# A nanobody against a Sulfitobacter Asp/Glu racemase

The nanobody covered a patch of the Sulfitobacter Asp/Glu racemase made up of a helix, the loop following it, a second loop and the edge of another helix. Structures and outcomes here all reflect what a model predicted, and none was measured in a laboratory.

Target sequence: MASIICLHTARVHVATFAALFGEAGFAGTVDHVVRPGLLARARASGAGAVRADLDRTVDDMAGADAVLCTCSTLGPLIDDLARTDPRLVRIDRPMMTRAATLGGAALVVICLDSTRAATLDLLHDIAAQKDVDLRAEPLLCAEAWPLFEAGRTDDFARALAAKVRHKVAQRQDLRSVVLAQASMMGAQDHLADIGLPVLSSPPLAVDRAIAIARS

Starting nanobody: QVQLAESGGGLVQAGGSLRLSCAASGRTFRAARMGWFRQAPGKERDFVAGIFLKLGKTYYADSVKGRFTITRDNYKNTLYLQMDSLKPEDTAVYYCKGAYGNRESDTAIDVWGQGTLVTVSS

A model of the two together, with the target as the first chain:
């Protein structure tokens, strides 16, 4: 029977991803591991400071057929580890692969300026590897982040959607909107009627983890 | 398929007014959003005004806010741009855009008109 472990750094994601695996109809087992300390240390001292701990955490998951790390801050480390461990899924890689496939101008929504470079680098690297013409334009929504930290996830989603609509109205050339952080998934529902694909990471990452677990 | 046709352009003196129309023809056109863009000679095409059709929310470029008004007549399937207090810098070819897509089909579909020339003399 296939088994998947979700590695979270925020407890709020446990229920979110449990629901997504249920909606996808995955028949195997899904376990959730929450390590808030990894994120806290990565933010305080840089992602490199937690590499050894992350490596040990993943090693302790040797029985799982796939491991989905839902923290985008740890994404680059997950990519590094995935070079020798094909079970590992970086939360935003499946979404960025879909964005690159759409090509053209992508509006990339971010809330944490410290993640800007890693987020854009991933998308540009995928586009280059696929030989796709893609222009990523960041939209920084840092002012909304405190709403998410306070647990006001609906207010957060609405604030993001309002800023996205304002930018989309002005642009003649956008092919997609990319909600770069897993926390932004709720904004998709508020943007269903804007006439552009709006991508979020959790559903696509869940589909990828299932595909890996079944292979 | 849907086609868009602009009309109402022409020559007007500074301070004057014009009303542009954008008529949709063909099979039923259900854009998610529509808008007006303009291109002056030697310039990039710039945003003028837009509307998200389900919610009716409108947006304007700072340079036209308070002078231009975007509206839609659902019965005639026509988008309008009322342009008041025109300035020589408003001289441009004005284009209508209709955009719609389907989140589930993961597509974006843009339809553009051919443009209508507006000349504002000083």
């Amino acid at each position: 029977m296939a088994s998947i472990i979700c590695l979270h750094t925020a407890r709020v994601h446990v229920a979110t991803f449990a629901a997504l695996f249920g909606e996808a109809g995955f028949a195997g087992t899904v376990d959730h591991v929450v390590r808030p300390g990894l994120l806290a240390r990565a933010r305080a001292s840089g992602a490199g400071a937690v590499r050894a701990d992350l490596d040990r955490t993943v090693d302790d998951m040797a029985g799982a057929d796939a491991v989905l790390c839902t923290c985008s801050t740890l994404g680059p480390l997950i990519d590094d580890l995935a070079r020798t461990d094909p079970r590992l899924v970086r939360i935003d890689r499946p979404m960025m692969t879909r964005a690159a496939t759409l090509g053209g101008a992508a509006l990339v929504v971010i809330c944490l300026d410290s993640t800007r470079a890693a987020t854009l680098d991933l998308l540009h690297d995928i586009a280059a590897q696929k030989d796709v013409d893609l222009r990523a334009e960041p939209l920084l929504c840092a002012e909304a982040w405190p709403l998410f930290e306070a647990g006001r996830t609906d207010d957060f989603a609405r604030a993001l959607a309002a800023k996205v609509r304002h930018k989309v109205a002005q642009r003649q050339d956008l092919r997609s909107v990319v909600l770069a952080q897993a926390s932004m998934m709720g904004a998709q529902d508020h943007l269903a009627d804007i006439g552009l694909p709006v991508l979020s990471s959790p559903p696509l990452a869940v589909d990828r983890a299932i595909a890996i677990a079944r292979s | 398929q849907v086609q868009l046709a602009e009309s109402g352009g022409g020559l007007v003196q500074a301070g004057g007014s014009l009303r542009l129309s954008c008529a949709a023809s063909g099979r039923t056109f259900r854009a998610a959003r529509m808008g007006w863009f303009r291109q002056a000679p030697g310039k990039e095409r710039d945003f003028v005004a837009g509307i998200f059709l389900k919610l009716g929310k409108t947006y304007y470029a700072d340079s036209v806010k308070g002078r231009f008004t975007i509206t839609r007549d659902n019965y005639k399937n026509t988008l309008y741009l009322q342009m008041d207090s025109l300035k020589p810098e408003d001289t441009a070819v004005y284009y209508c855009k209709g955009a719609y897509g389907n989140r589930e089909s993961d597509t974006a579909i843009d339809v553009w008109g051919q443009g209508t020339l507006v000349t504002v003399s000083s």

Numbering runs sequentially along each chain and follows no antibody scheme. Binder CDR2 lay along the target helix bearing R165 and A169, while the framework gathered around target Q170 to Q172. CDR1 met the target's D193 to P197 loop, and CDR3 reached toward target R98. Each variant was compared with the best design so far, called the parent sequence.

## The helix face and the flanking CDR3

Y59->S/G101->Q/D110->T underperformed badly in silico and gave no reliable pose. Binder Y59 had rested against target R165, H166 and A169, a surface too broad for serine to cover. The other two positions had only grazed the target. Losing the ring may have mattered, but the swaps were not separated.

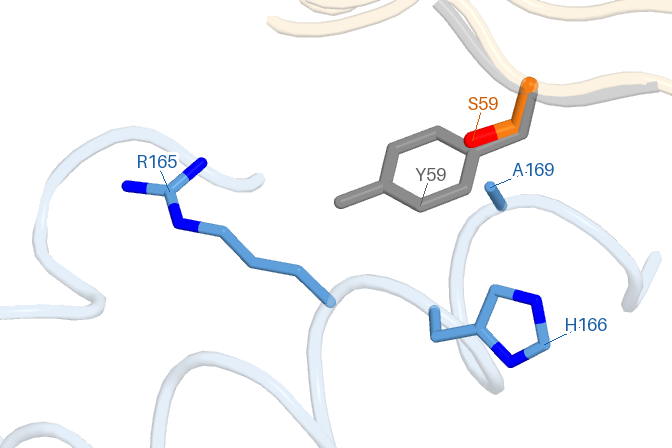
Y59->S overlaid on the parent's pose by target R165, H166 and A169, with the old side chain gray, the new one orange and target residues blue. These views use one predicted model apiece and draw its polar contacts as dashes; the description keeps to bonds found in a majority of the models.

With D110->V alone, the modelled interface deteriorated sharply and the nanobody could not be placed with confidence. This CDR3 aspartate had merely brushed target Q172, so its contacts did not explain the result.

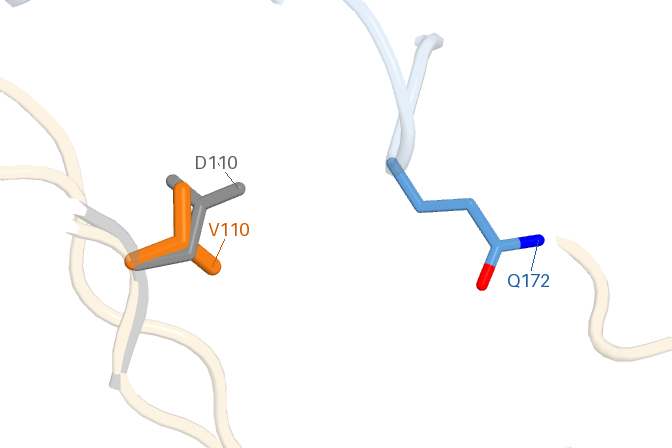
D110->V overlaid on the parent's pose near target Q172.

Predicted binding was greatly reduced by F52->V/K97->R/D106->G, again without a dependable pose. Binder F52 had packed against target R165, V168, A169 and I194. In CDR3, K97 had hydrogen-bonded to the backbone of target Q172, and D106 had formed a salt bridge with target R98. Three interactions were disturbed at once, leaving the cause uncertain.

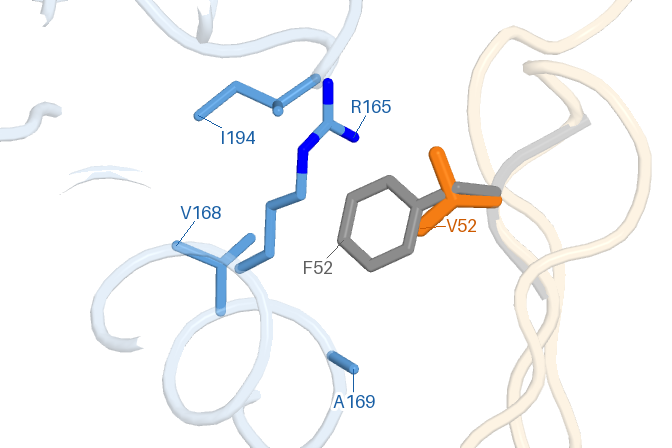
F52->V overlaid on the parent's pose among target R165, V168, A169 and I194.

## The target loop around G195

A32->F/D106->Y/A108->G had a strongly negative predicted effect, and no convincing complex emerged. Binder A32, in CDR1, had sat against target I194, where a phenyl ring may not have fitted. The other swaps removed the acid that paired with target R98 and a methyl group that skimmed the G195 loop.

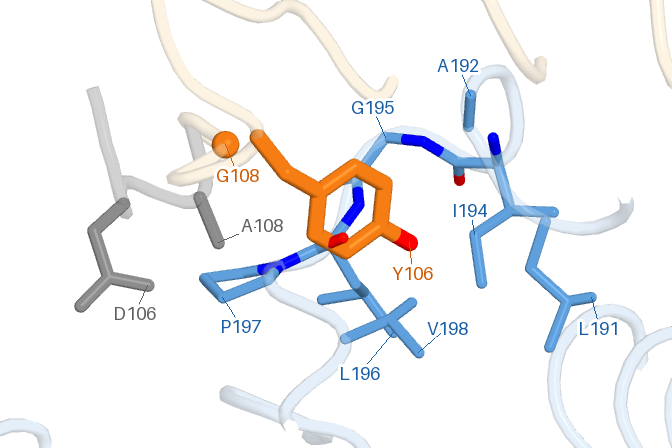
D106->Y/A108->G overlaid on the parent's pose beside target L191, A192 and I194 to V198.

G101->V/S105->T/D110->V outperformed the parent sequence by a wide margin in silico, and all three swaps were carried forward. Where glycine had scarcely reached target G195, binder V101 packed against both G195 and L196. Binder R33 gained a hydrogen bond to the G195 backbone, although K97 and R103 lost theirs to target Q172 and Q188, and F37 lost contact with target R171.

Neither T105 nor V110 touched the target steadily, and D110->V had fared poorly alone. Added nonpolar contact at 101, perhaps with a stiffer CDR3, was a plausible explanation, though it was not isolated.

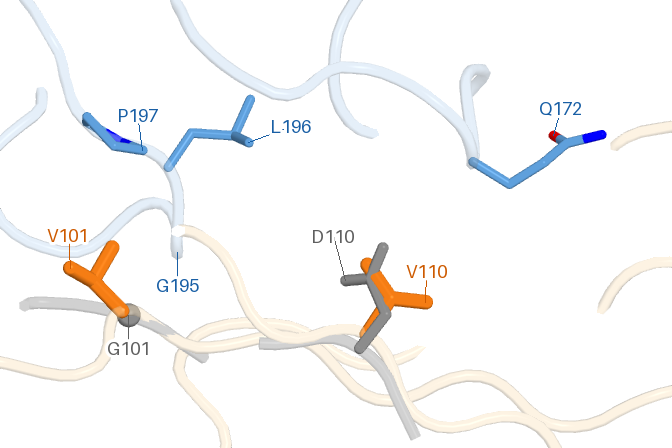
G101->V/D110->V with target Q172, G195, L196 and P197.

The modelled interface deteriorated severely with R33->N/K97->G/A108->V, which left no trustworthy pose. Binder R33 had lain against target V168 and bonded to the backbone of I194 and G195, while K97 had bonded to the backbone of target R171. A108 had made only glancing contacts. Long, basic side chains can reach exposed backbone carbonyls, and asparagine and glycine probably fell short.

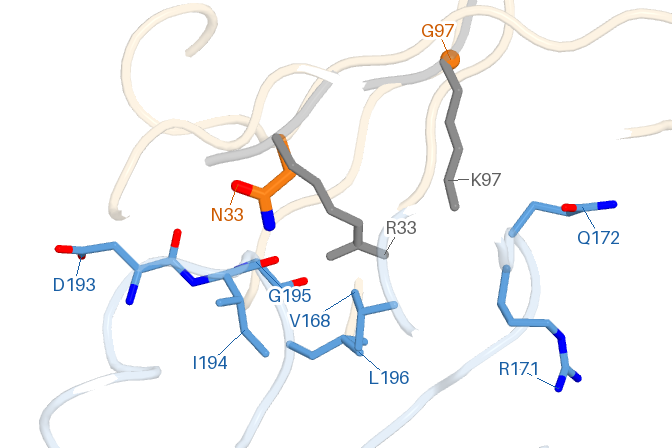
R33->N/K97->G overlaid on the parent's pose with target V168, R171, Q172 and D193 to L196.

V101->G/N102->G/T105->S greatly reduced predicted binding, leaving the placement uncertain. Of these binder residues, only V101 had made steady contact, with target G195 and L196. The result fitted a role for that packing, but two new glycines could also have loosened CDR3.

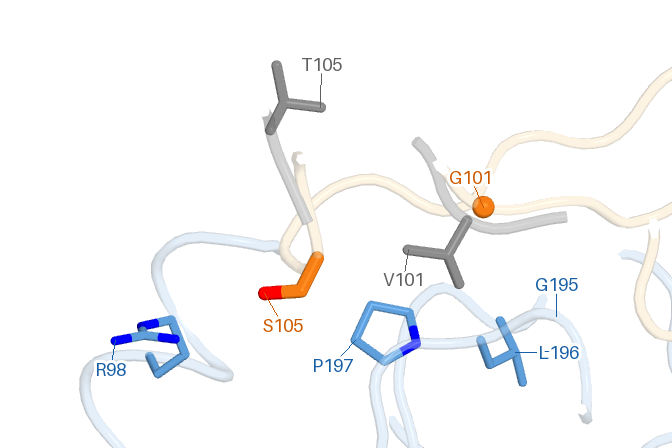
V101->G/T105->S overlaid on the parent's pose near target R98, G195, L196 and P197.

## CDR1 and CDR2 between helix and loop

The predicted effect of A31->L/F52->Y was positive, and both swaps entered the parent sequence. Binder Y52 kept the ring's packing against target R165, A169 and I194, no longer packed against V168, and added hydrogen bonds to the backbone of R165 and A169. Binder F37 and A108 picked up contacts with target R171 and R175 respectively, while A32 eased away from I194. Position 31 made no steady contact before or after, so the new hydroxyl was the likelier, though unproven, contributor.

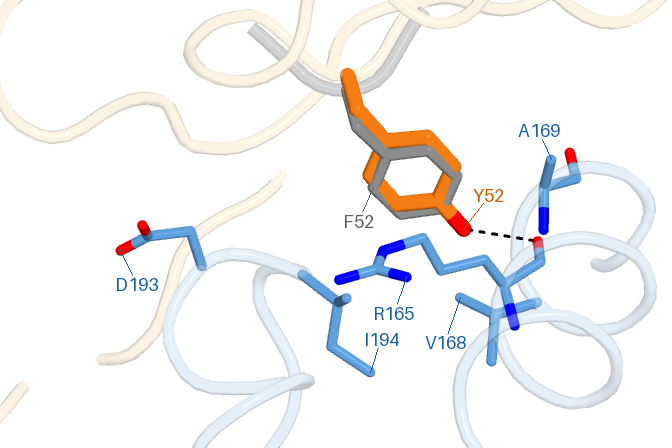
F52->Y among target R165, V168, A169, D193 and I194.

R33->V underperformed in silico. Valine only grazed target I194, giving up arginine's packing against V168 and both backbone hydrogen bonds. New contact between binder A108 and target L196 did not compensate. This single swap suggested that the site needed both reach and hydrogen-bond donors.

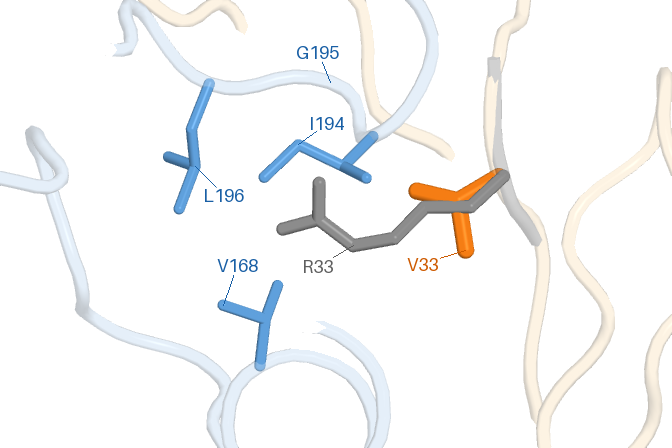
R33->V beside target V168, I194, G195 and L196.

## The rim near target R98, P197 and D193

Predicted binding fell steeply with Y100->F/D106->V/T107->A in CDR3. Binder position 100 still brushed target G195, V106 packed against target P197 where aspartate had made only light contacts, and A107 grazed P197 but no longer L102. These small shifts did not account for so large a loss.

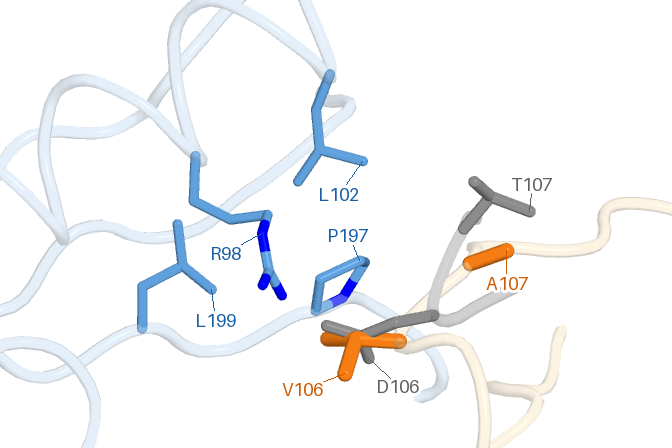
D106->V/T107->A near target R98, L102, P197 and L199.

K54->T/D106->I left predicted binding essentially unchanged and was not retained. Binder T54 still packed against target D193 but lacked the salt bridge that lysine made in this parent. I106 stayed at the fringe of target L102 and P197. The charge pair seemed dispensable, perhaps because water competes well for charges at an interface's edge.

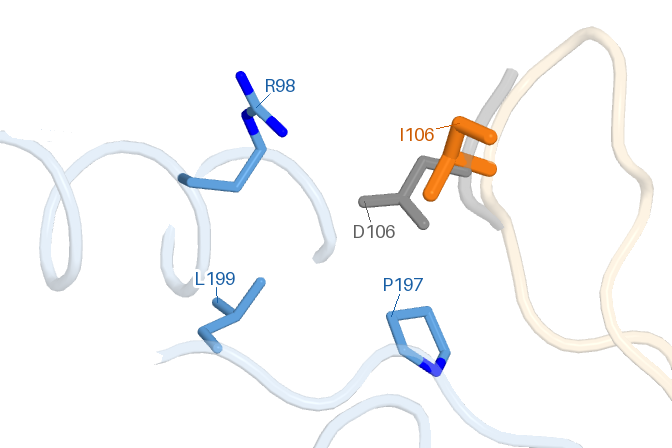
D106->I near target R98, P197 and L199.

## Side chains along CDR1, CDR2 and CDR3

With A32->Y, the modelled interface deteriorated drastically and no credible pose remained. The binder's alanine had lightly touched target D193, I194 and G195. Together with the earlier variant containing F32, this suggested that there was too little room for an aromatic ring.

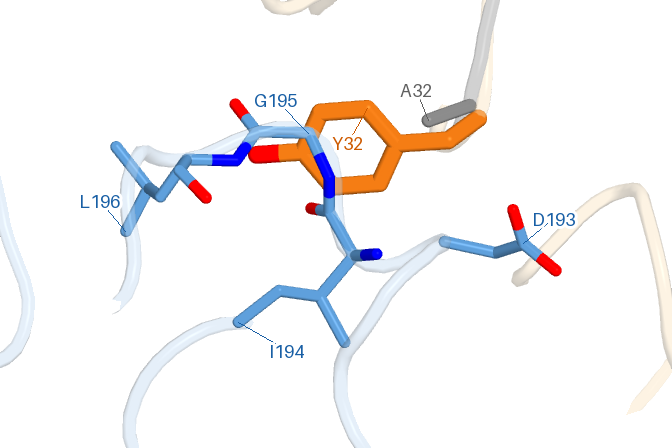
A32->Y overlaid on the parent's pose against target D193 to L196.

Predicted binding was improved by K57->D, which was carried forward. The CDR2 lysine had made no steady contact, whereas aspartate formed a salt bridge with target R165. Placing an opposite charge beside that arginine probably explained the gain.

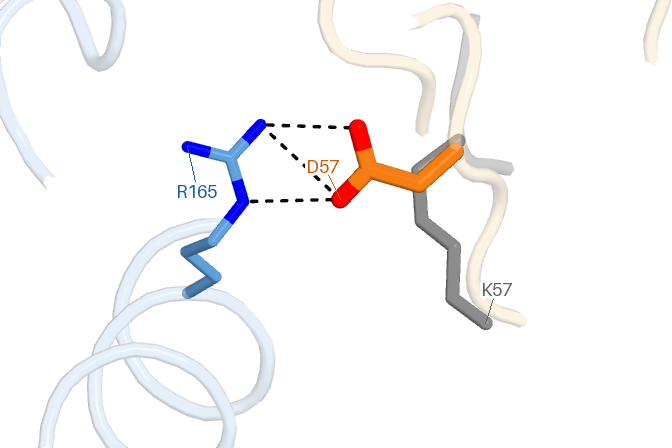
K57->D beside target R165.

V101->L was roughly neutral in silico, and valine was kept. Leucine extended the packing from target G195 and L196 to P197, but binder R33 lost its hydrogen bond to G195. The two changes may have offset each other.

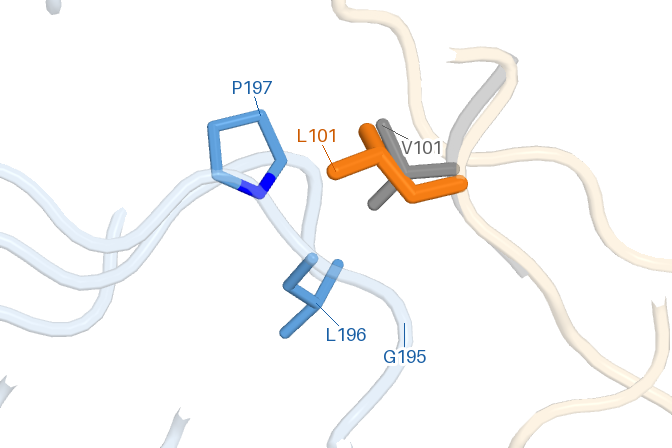
V101->L against target G195, L196 and P197.

Y52->L had a heavily negative predicted effect, with no secure placement of the nanobody. Leucine lacked both the flat ring that had packed against target R165, A169 and I194 and the hydroxyl that had bonded to the helix backbone. Since phenylalanine had supported a pose, hydrophobicity without a ring seemed insufficient.

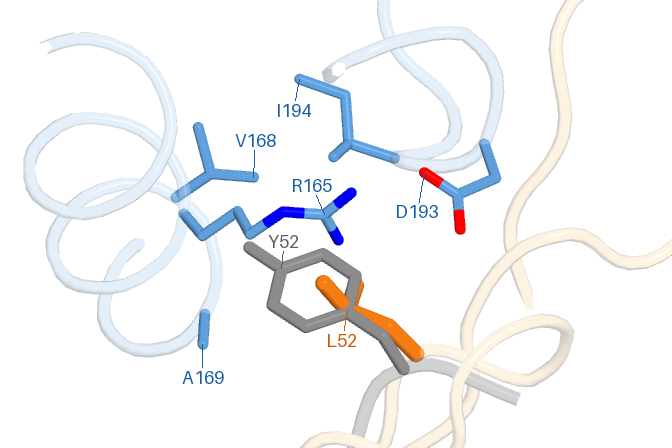
Y52->L overlaid on the parent's pose among target R165, V168, A169, D193 and I194.

## The interface edges at binder positions 55 and 106

The modelled interface was about as good with L55->E/D106->S, and neither swap was adopted. Binder L55 had skimmed target R165 and D193, and glutamate put a like charge close to D193. S106 gave up the salt bridge that aspartate made with target R98 in this parent. Neither apparent drawback carried a clear cost.

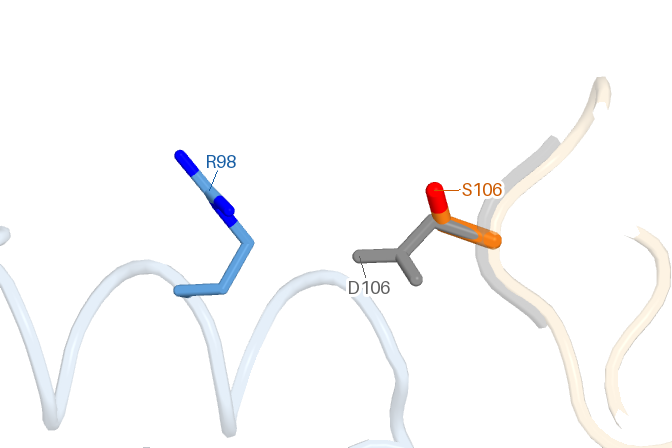
D106->S near target R98.

D106->Y made no appreciable difference to predicted binding and was set aside. Tyrosine traded the R98 salt bridge for packing against target P197 and a hydrogen bond to the backbone of target V198. Its tolerance here pointed toward A32->F or A108->G as the trouble in the earlier triple swap, although the parent sequence had since changed.

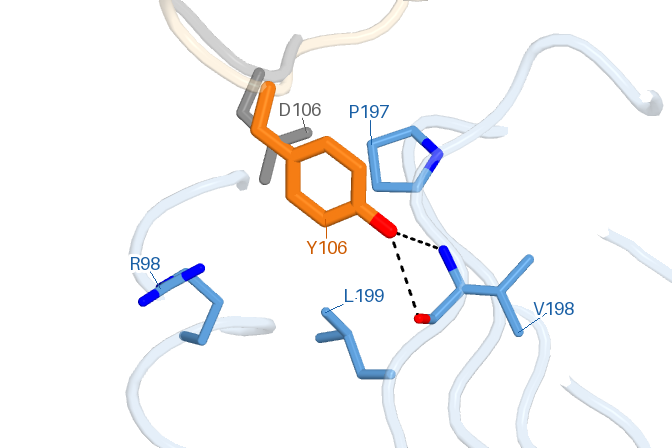
D106->Y with target R98, P197, V198 and L199.

D106->S alone also performed on a par with the parent sequence in silico. Serine barely reached target L102 and P197 and had no replacement for the R98 salt bridge, implying that this pairing contributed little.

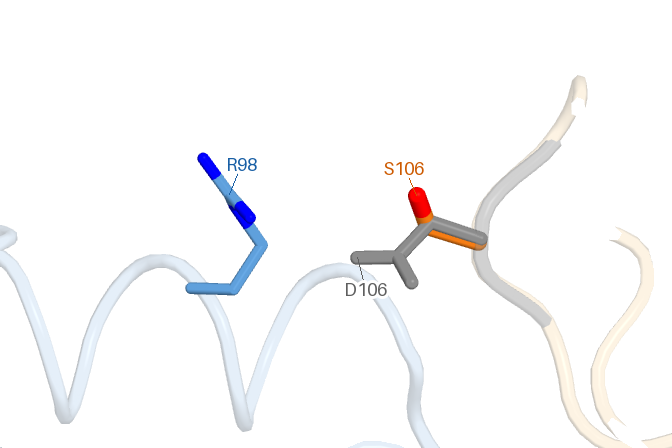
D106->S, as a single swap, near target R98.

## The whole interface

The best design carried A31->L/F52->Y/K57->D/G101->V/S105->T/D110->V. It far outperformed the starting nanobody in silico, with a confidently modelled interface.

Final nanobody: QVQLAESGGGLVQAGGSLRLSCAASGRTFRLARMGWFRQAPGKERDFVAGIYLKLGDTYYADSVKGRFTITRDNYKNTLYLQMDSLKPEDTAVYYCKGAYVNRETDTAIVVWGQGTLVTVSS

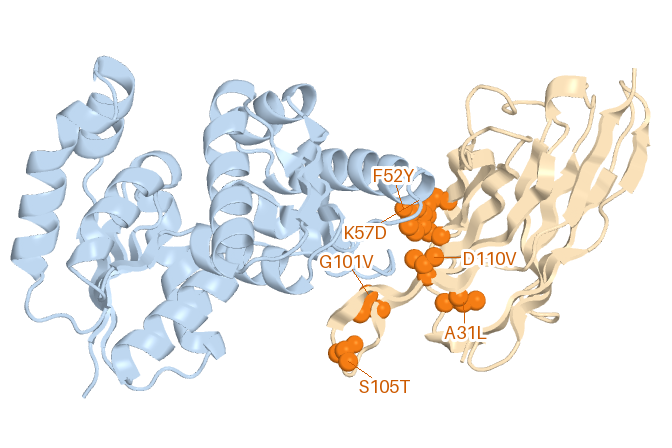
The final complex, with the target pale blue, the binder pale orange and side chains that differ from the start as orange spheres.

On the target helix, the predictions favored an aromatic ring at binder position 52, probably best as tyrosine, and an aspartate at 57 facing target R165. Along the target's I194 to L196 stretch, they favored arginine at binder 33 to bond to the backbone, a small residue at 32, and valine or leucine at 101.

Binder Y59 also covered the helix, while F37, R45, F47, K97 and W112 enclosed target A169 to Q172. None of these was tested alone, but keeping them was consistent with every improvement. Binder 106 accepted acidic, small polar and aromatic side chains, and 54 and 55 appeared tolerant.

The predictions argued against an aromatic ring at 32, a short side chain at 33, loss of the ring at 52 and a return to glycine at 101. They also called for caution in CDR3, where swaps with little direct target contact sometimes brought large losses.